# Substitutions in a minibinder against an AP complex mu/sigma subunit domain-containing protein

The target was an AP complex mu/sigma subunit domain-containing protein from leotiomyceta.

Target sequence: MLSGMLIFNQKGENLIFRAFRSDCRPRLADIFRIQVISNPQVRSPILTLGSTTFSHVKHENIYLVAVTKSNANAALVFEFLYRLVMLGKSYFGKLDEEAVKNNFVLIYELLDGKR

Starting sequence of the 75-residue minibinder: GRQKKMFIRLLKKMLKDKKVSKNFKNILRELIKTYEEEEEDDPEYLKLLMKLAKKRLREMGMEEYVKEIEEIENN

Co-folded model of the target and the binder:
Amino acid sequence: MLSGMLIFNQKGENLIFRAFRSDCRPRLADIFRIQVISNPQVRSPILTLGSTTFSHVKHENIYLVAVTKSNANAALVFEFLYRLVMLGKSYFGKLDEEAVKNNFVLIYELLDGKR
Amino acid sequence: GRQKKMFIRLLKKMLKDKKVSKNFKNILRELIKTYEEEEEDDPEYLKLLMKLAKKRLREMGMEEYVKEIEEIENN
Repeated sequence: MLSGMLIFNQKGENLIFRAFRSDCRPRLADIFRIQVISNPQVRSPILTLGSTTFSHVKHENIYLVAVTKSNANAALVFEFLYRLVMLGKSYFGKLDEEAVKNNFVLIYELLDGKR
Repeated sequence: GRQKKMFIRLLKKMLKDKKVSKNFKNILRELIKTYEEEEEDDPEYLKLLMKLAKKRLREMGMEEYVKEIEEIENN
């Protein structure tokens, strides 16, 4: 069960913010920017800070980030992230920053499971 | 608050420092943009941001900025 989804470009600009639960606050974006995007030596796709877990996939020139609280199943979270990448490639040919910026409505629909 | 304004000022100072990497400056710009637009004052969130910034600055060898953040924390 996801608390939210974020998509960033390589500069740390938040392209997409979708909160599924109220505990996914917009300010969580700054945590990911500082801890992951600012640090080229990050090796783990998982960042845990307190009860919050950020799981990410870096694809092309964007970061797709799933936010979860306590006891989330990591395999299911990454299956969701990879499914989003596959769906994005199917709809846009290439899921990159330009595709996200030009297709916000469809991206939010994909995150909501409407497609 | 006062600490938020001091922290934002420090972030802007780092943007002008040639020793700060382009990659980190991109992050600083996003932090400033987001944090200036936010009206709500949250001291615990600011405390967290300053802690994370110090960690990154230490890893980058920028101890002078770590000390400036510590001065903000003490005011």

All structures and outcomes were predicted rather than measured, and real binding may differ.

## 1. Glu40→Phe and Arg56→Met

The predicted affinity of the Glu40→Phe, Arg56→Met mutant was far lower than that of its parent, the starting design. Binder loop residue Glu40 had formed a salt bridge with target Arg27, while Arg56, in helix 3, had hydrogen-bonded to target Ser38 and lain against Ile34 and Asn39. The mutant docked differently, with Phe40 against target Arg43, Ser44 and Pro45 and Met56 lacking a stable partner. Losing these polar anchors probably released the original arrangement, although neither substitution could be blamed alone.

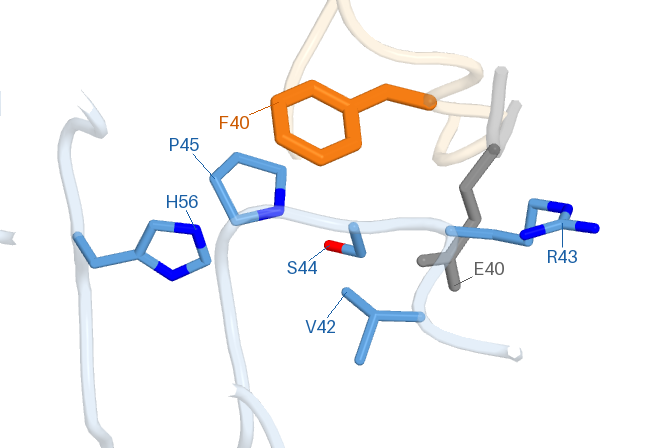
Glu40→Phe (old side chain gray, new orange), with the parent superposed on the new pose beside target Arg43, Ser44 and Pro45 (blue). Here and below, any dashes link polar atoms that lie close in one sampled model; some don't hold up in repeat predictions, and the text doesn't count them.

## 2. Tyr45→Phe

With Tyr45→Phe introduced, the modelled affinity fell sharply. In the parent, this helix 3 tyrosine rested on target Arg27 and hydrogen-bonded to its backbone and to target Asp30. The mutant could not be placed reliably on the target. Because phenylalanine lacks only the hydroxyl, this parent appeared to depend on that group.

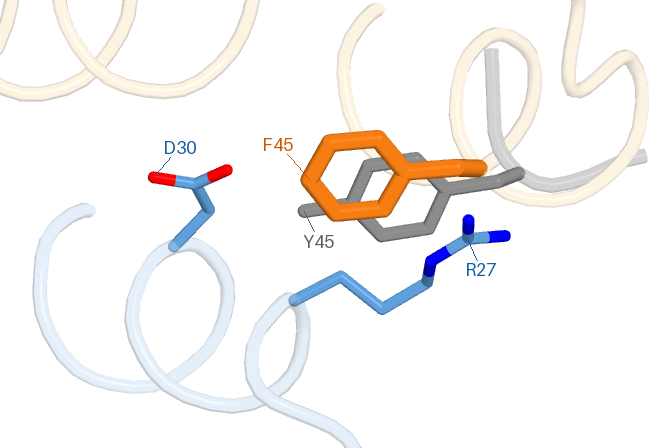
Tyr45→Phe, superposed on the parent's pose, with target Arg27 and Asp30.

## 3. Ile27→Arg

The Ile27→Arg mutant was predicted to be a much weaker binder than the parent. Ile27, in binder helix 2, had nestled against target Arg33, Ile37 and Ser38, and no dependable docking emerged after its replacement. A long cationic side chain was probably ill suited to a partly nonpolar site bordered by another arginine.

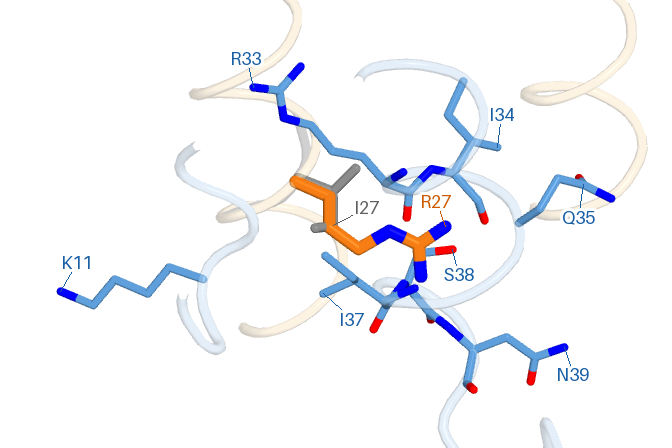
Ile27→Arg, superposed on the parent's pose, with target Arg33, Ile37 and Ser38.

## 4. Glu30→Gln and Leu49→His

Glu30→Gln with Leu49→His was a regression from the parent in predicted binding. In helix 2, Gln30 kept the glutamate's contacts with target Gly12, Glu13 and Arg33 while removing a negative charge near Glu13. In helix 3, Leu49 had only grazed target Asp30 and Ile34, whereas histidine pressed against both and hydrogen-bonded to the Arg27 backbone. These apparently favorable changes did not explain the loss.

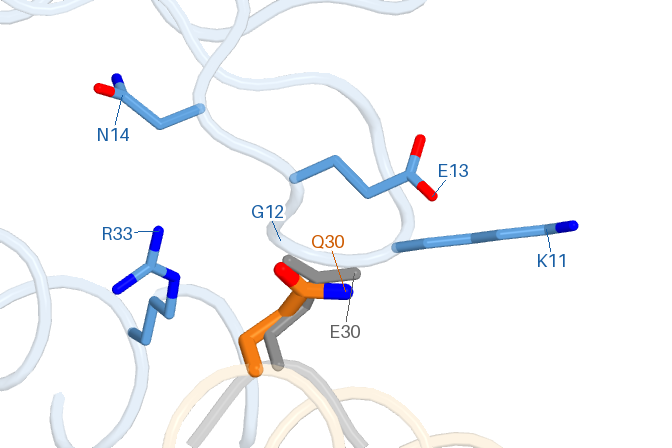
Glu30→Gln beside target Gly12, Glu13 and Arg33.

## 5. Tyr45→Arg and Glu59→Ile

Much weaker binding was computed for Tyr45→Arg with Glu59→Ile, both in helix 3. The parent's Tyr45 had engaged target Arg27 and Asp30, while its Glu59 had merely brushed target Asn39. The mutant had no well-defined placement. Loss of the aromatic residue seemed the likelier cause, but the pair did not separate the two effects.

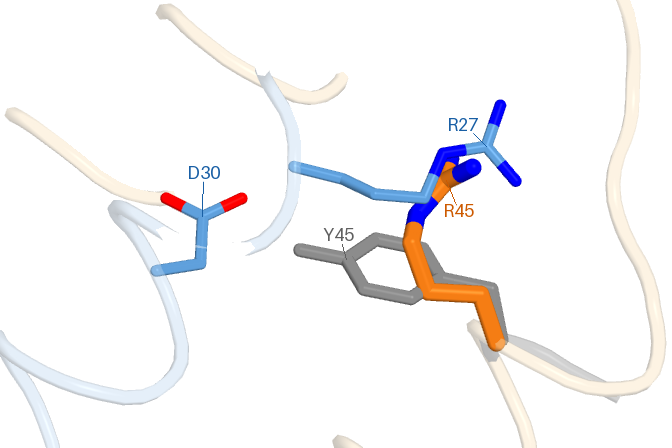
Tyr45→Arg, superposed on the parent's pose, with target Arg27 and Asp30.

## 6. Ile27→Ala and Lys55→His

The expected affinity of the Ile27→Ala, Lys55→His mutant was lower than the parent's. Ala27 still met target Arg33 and Ser38 but no longer reached Ile37, and binder Phe24 and Arg56 lost their packing against target Ser38 and Ile34, respectively. In helix 3, His55 was as marginal to target Gln35 as lysine had been. An underfilled site at position 27 was therefore a plausible, though unproven, explanation.

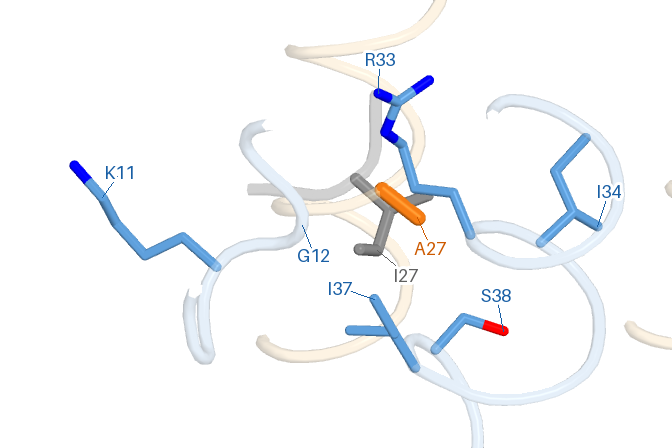
Ile27→Ala beside target Arg33, Ile37 and Ser38.

## 7. Leu48→Gln

When Leu48→Gln was introduced, predicted affinity fell. The helix 3 leucine had covered target Ile31 and Leu49, which glutamine scarcely reached. This aliphatic patch offered little to an amide, suggesting that it needed a nonpolar partner.

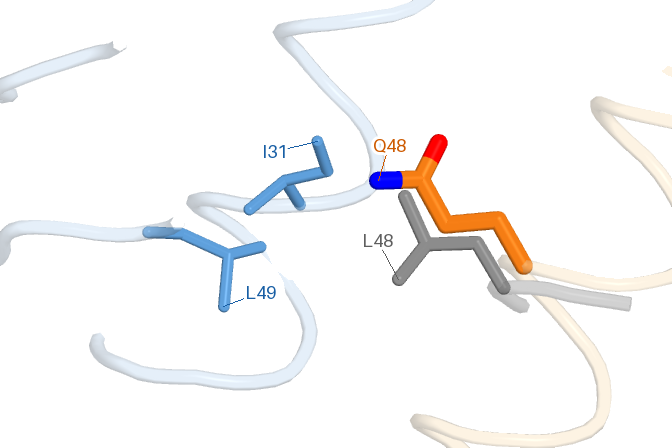
Leu48→Gln beside target Ile31 and Leu49.

## 8. Arg56→Val

Built from the same parent, the Arg56→Val mutant was by far the weaker binder in the prediction. Valine retained contact with target Ile34 but gave up the packing against Asn39 and the hydrogen bonds to the side chain and backbone of Ser38. A new hydrogen bond from binder Glu59 to target Asn39 apparently could not replace arginine's reach and donor groups.

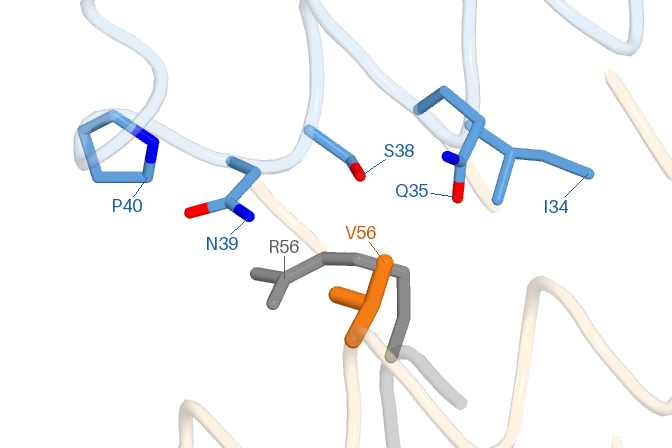
Arg56→Val beside target Ile34, Ser38 and Asn39.

## 9. Arg56→Tyr

Arg56→Tyr marked a large regression in modelled binding. Whereas arginine had spanned target Ile34, Ser38 and Asn39, the mutant's position on the target was uncertain. A rigid ring bearing a hydroxyl was presumably a poor substitute for a flexible chain ending in a guanidinium group.

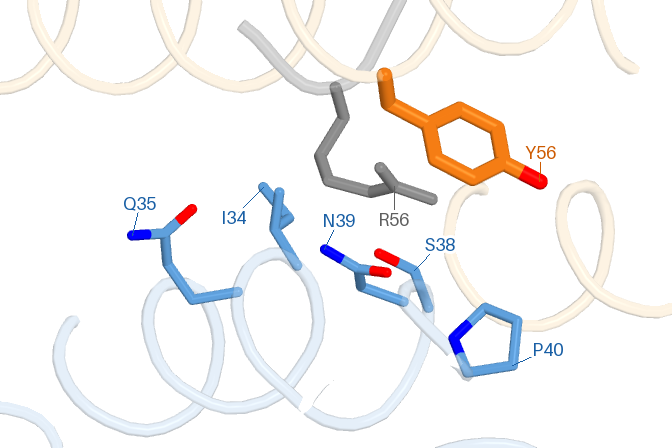
Arg56→Tyr with target Ile34, Ser38 and Asn39.

## 10. Ala53→Met

Tighter binding was computed for Ala53→Met. The helix 3 alanine had hardly reached target Ile34, whereas methionine settled against it. The longer, flexible nonpolar side chain probably filled a gap over this hydrophobic residue. The mutant became the parent.

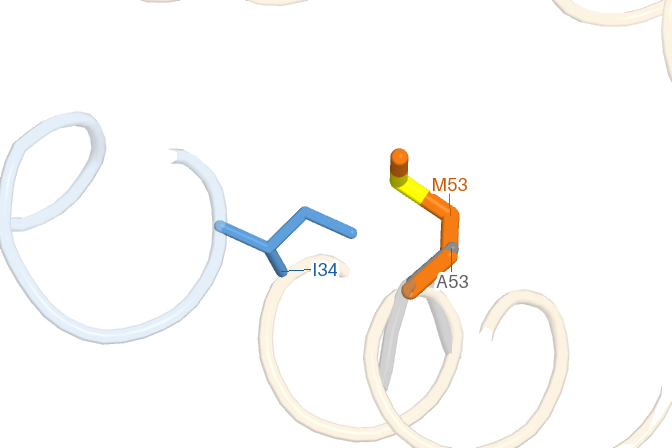
Ala53→Met beside target Ile34.

## 11. Ile27→Val

The predicted affinity of the Ile27→Val mutant was about the same as that of the new parent. Valine preserved the contacts with target Arg33, Ile37 and Ser38, and binder Asn23 gained hydrogen bonds to the target backbone at Ile37 and Ser38. A slightly smaller branched side chain thus seemed sufficient but offered no advantage, and Ile27 was retained.

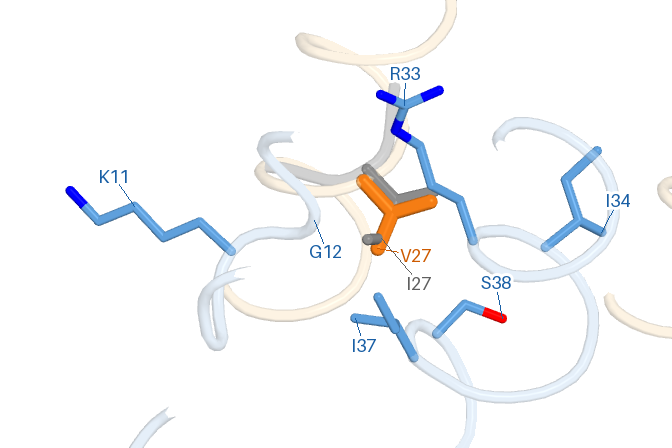
Ile27→Val beside target Arg33, Ile37 and Ser38.

## 12. Arg56→Tyr in the Met53 parent

With Arg56→Tyr introduced alongside Met53, expected affinity dropped steeply. Tyrosine lay against target Ser38 without arginine's hydrogen bonds, and neither it nor binder Met53 remained packed against target Ile34. Arg56 therefore appeared both to anchor helix 3 and to support its neighbor's packing.

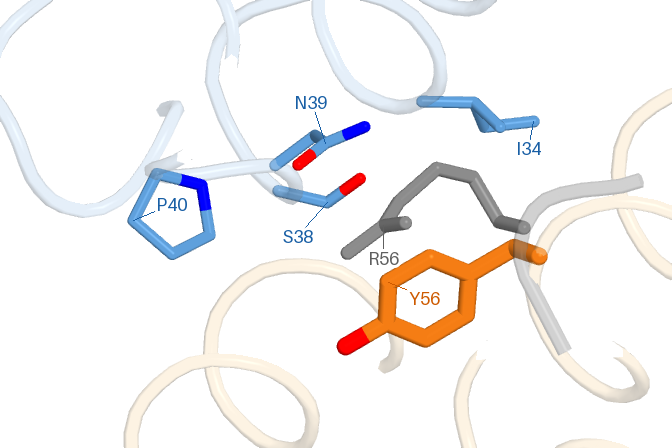
Arg56→Tyr beside target Ile34, Ser38, Asn39 and Pro40.

## 13. Tyr45→Phe in the Met53 parent

The Tyr45→Phe mutant, rebuilt from the Met53 parent, was predicted to be the stronger binder. Phenylalanine surrendered the hydrogen bond to target Asp30, stayed against Arg27 and gained contact with target Ile31. Binder Glu30 also formed a salt bridge with target Arg33, and binder Thr34 and Leu49 closed onto target Asp30.

The same substitution had been very damaging in mutant 2, which differed only in lacking Met53. That residue may have steadied helix 3 enough to make the hydroxyl dispensable. Phe45 was carried forward.

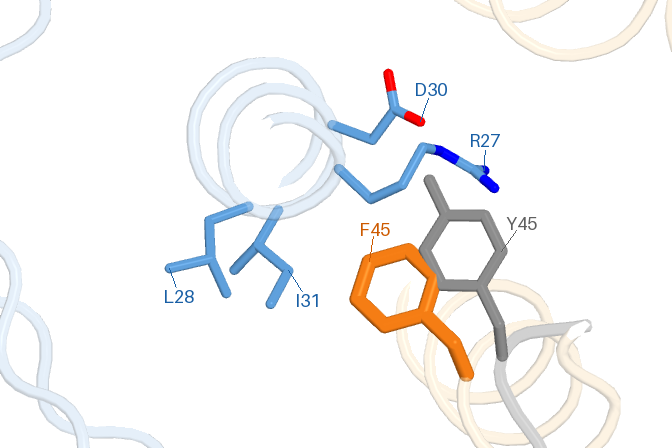
Tyr45→Phe beside target Arg27, Asp30 and Ile31.

## 14. Leu31→Ile and Thr34→Asp

Leu31→Ile with Thr34→Asp, both in helix 2, improved on the parent's predicted binding. Binder Ile31 met target Asp30 and Ile34, as leucine had. Thr34 had rested on target Asp30, and aspartate added packing against target Arg27 and salt bridges to Arg27 and Arg33. Pairing with these arginines plausibly outweighed repulsion from target Asp30, although neither substitution was tested alone. Both passed into the parent.

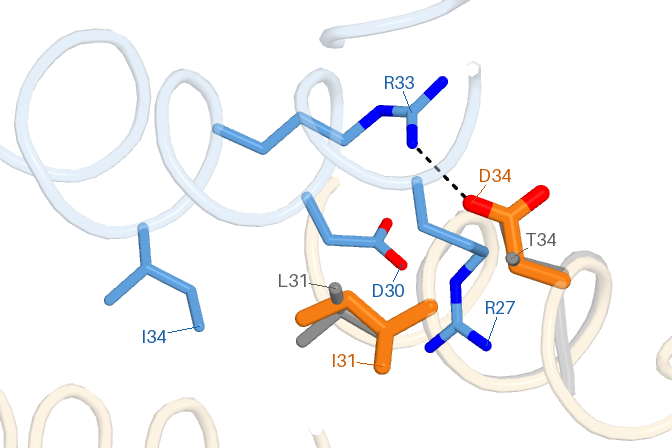
Thr34→Asp and Leu31→Ile beside target Arg27, Asp30, Arg33 and Ile34.

## 15. Phe24→Met

Essentially unaltered binding was computed for Phe24→Met. The helix 2 phenylalanine had leaned on target Ser38, which methionine only skimmed. Meanwhile, binder Asn23 gained contact with that serine, and binder Ile27 and Leu52 with target Ile34, perhaps offsetting the loss. The parent kept Phe24.

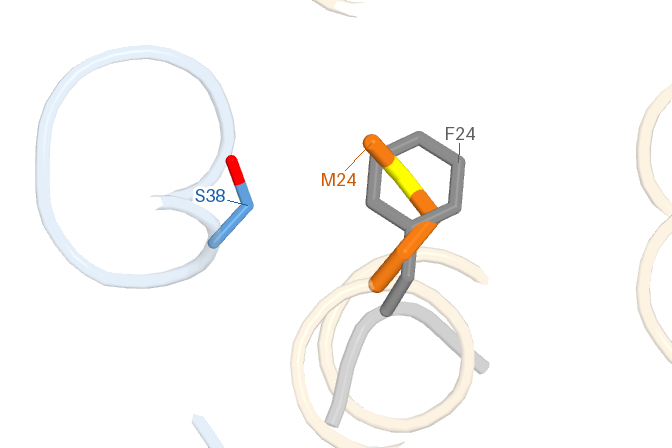
Phe24→Met beside target Ser38.

## 16. Glu30→Met and Phe45→Leu

The modelled affinity of the Glu30→Met, Phe45→Leu mutant was lower than the parent's. Met30 stayed against target Gly12, Glu13 and Arg33 but could not keep the salt bridge to Arg33. Leu45 retained target Arg27 but lost target Ile31, which binder Leu48 and Leu49 now contacted, while Leu48 withdrew from target Leu49. The missing charge, the missing ring or both could have been responsible.

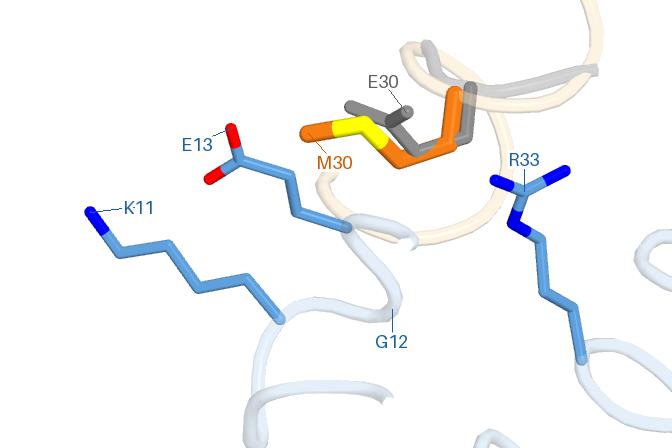
Glu30→Met beside target Gly12, Glu13 and Arg33.

## 17. Leu49→Tyr

With Leu49→Tyr introduced into the binder, predicted affinity fell greatly. Leucine had lain against target Asp30 and Ile34. Tyrosine left Ile34, contacted target Arg27, Asp30 and Ile31, and hydrogen-bonded to the Arg27 backbone. Despite further gains at target Arg25 and Arg27, binder Asp34 lost its packing against target Arg27 and Asp30, and binder Phe45 parted from target Ile31. The bulky ring seemed to displace well-placed neighbors.

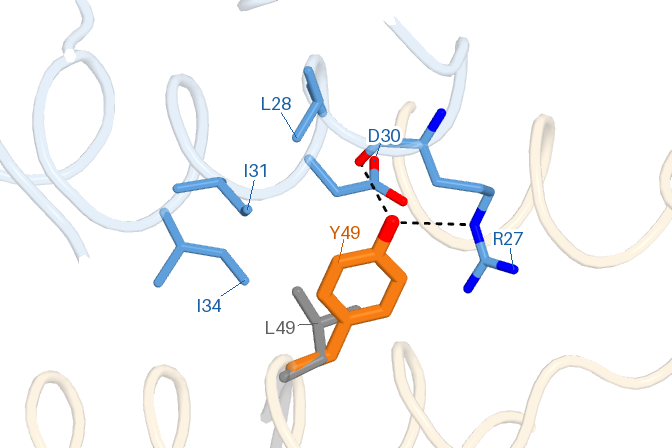
Leu49→Tyr beside target Arg27, Asp30, Ile31 and Ile34.

## 18. Glu30→Arg and Leu49→Tyr

The Glu30→Arg, Leu49→Tyr mutant was expected to bind much more weakly than the parent. Arg30 exchanged the salt bridge with target Arg33 for one with target Glu13, and Tyr49 hydrogen-bonded to target Asp30 but left Ile34. Binder Asp34 again lost packing, and binder Glu38 lost its salt bridge to target Arg27. Since Leu49→Tyr alone had been very harmful, the result showed only that Arg30 did not rescue it.

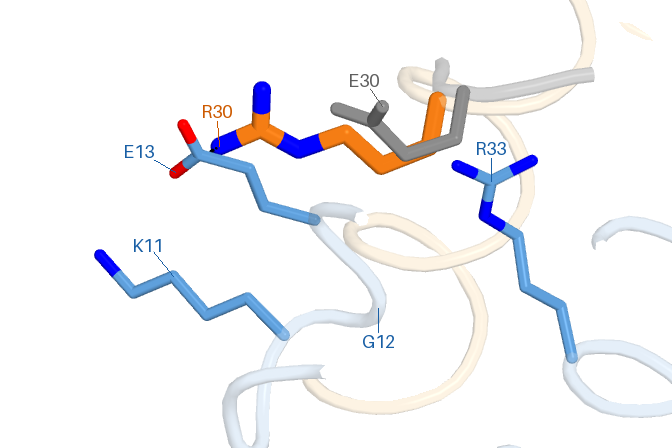
Glu30→Arg beside target Gly12, Glu13 and Arg33.

## The final design and the target's preferences

The best design was mutant 14, which carried Leu31→Ile, Thr34→Asp, Tyr45→Phe and Ala53→Met. Its interface was modelled with confidence, and its predicted binding was far better than that of the starting design.

Final sequence: GRQKKMFIRLLKKMLKDKKVSKNFKNILREIIKDYEEEEEDDPEFLKLLMKLMKKRLREMGMEEYVKEIEEIENN

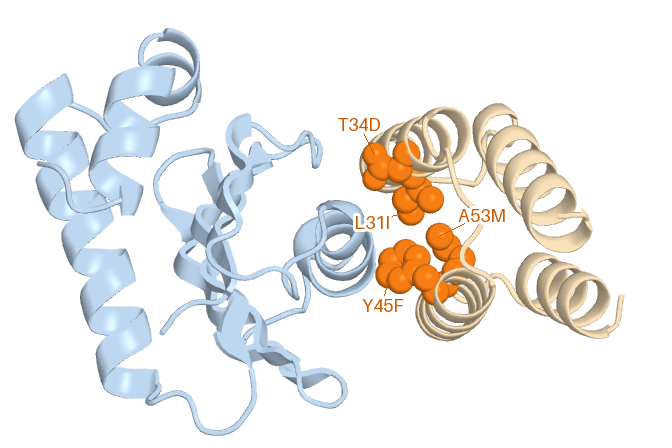
The whole final complex, with the target pale blue, the binder pale orange and side chains that differ from the start as orange spheres.

The predictions favored nonpolar coverage of target Ile31, Ile34, Ile37 and Leu49 by binder helices 2 and 3. On the binder, this meant isoleucine or valine at 27, an aliphatic residue at 31, leucines at 48, 49 and 52, and methionine at 53, although Leu52 was never varied. An aromatic ring suited position 45, with phenylalanine preferred to tyrosine only once Met53 was present. Position 24 accepted either phenylalanine or methionine.

Around this core, the favored design made specific polar contacts. Binder Arg56 hydrogen-bonded to target Ser38, and every mutant that replaced it fared far worse. Binder Glu30, Asp34 and Glu38 supplied acidic partners for target Arg27 and Arg33, though their separate contributions were not isolated.

The predictions disfavored arginine at binder position 27, a polar amide at 48 and a bulky tyrosine at 49. Additional hydrogen bonds or salt bridges did not ensure better predicted binding, particularly when they came at the expense of existing packing.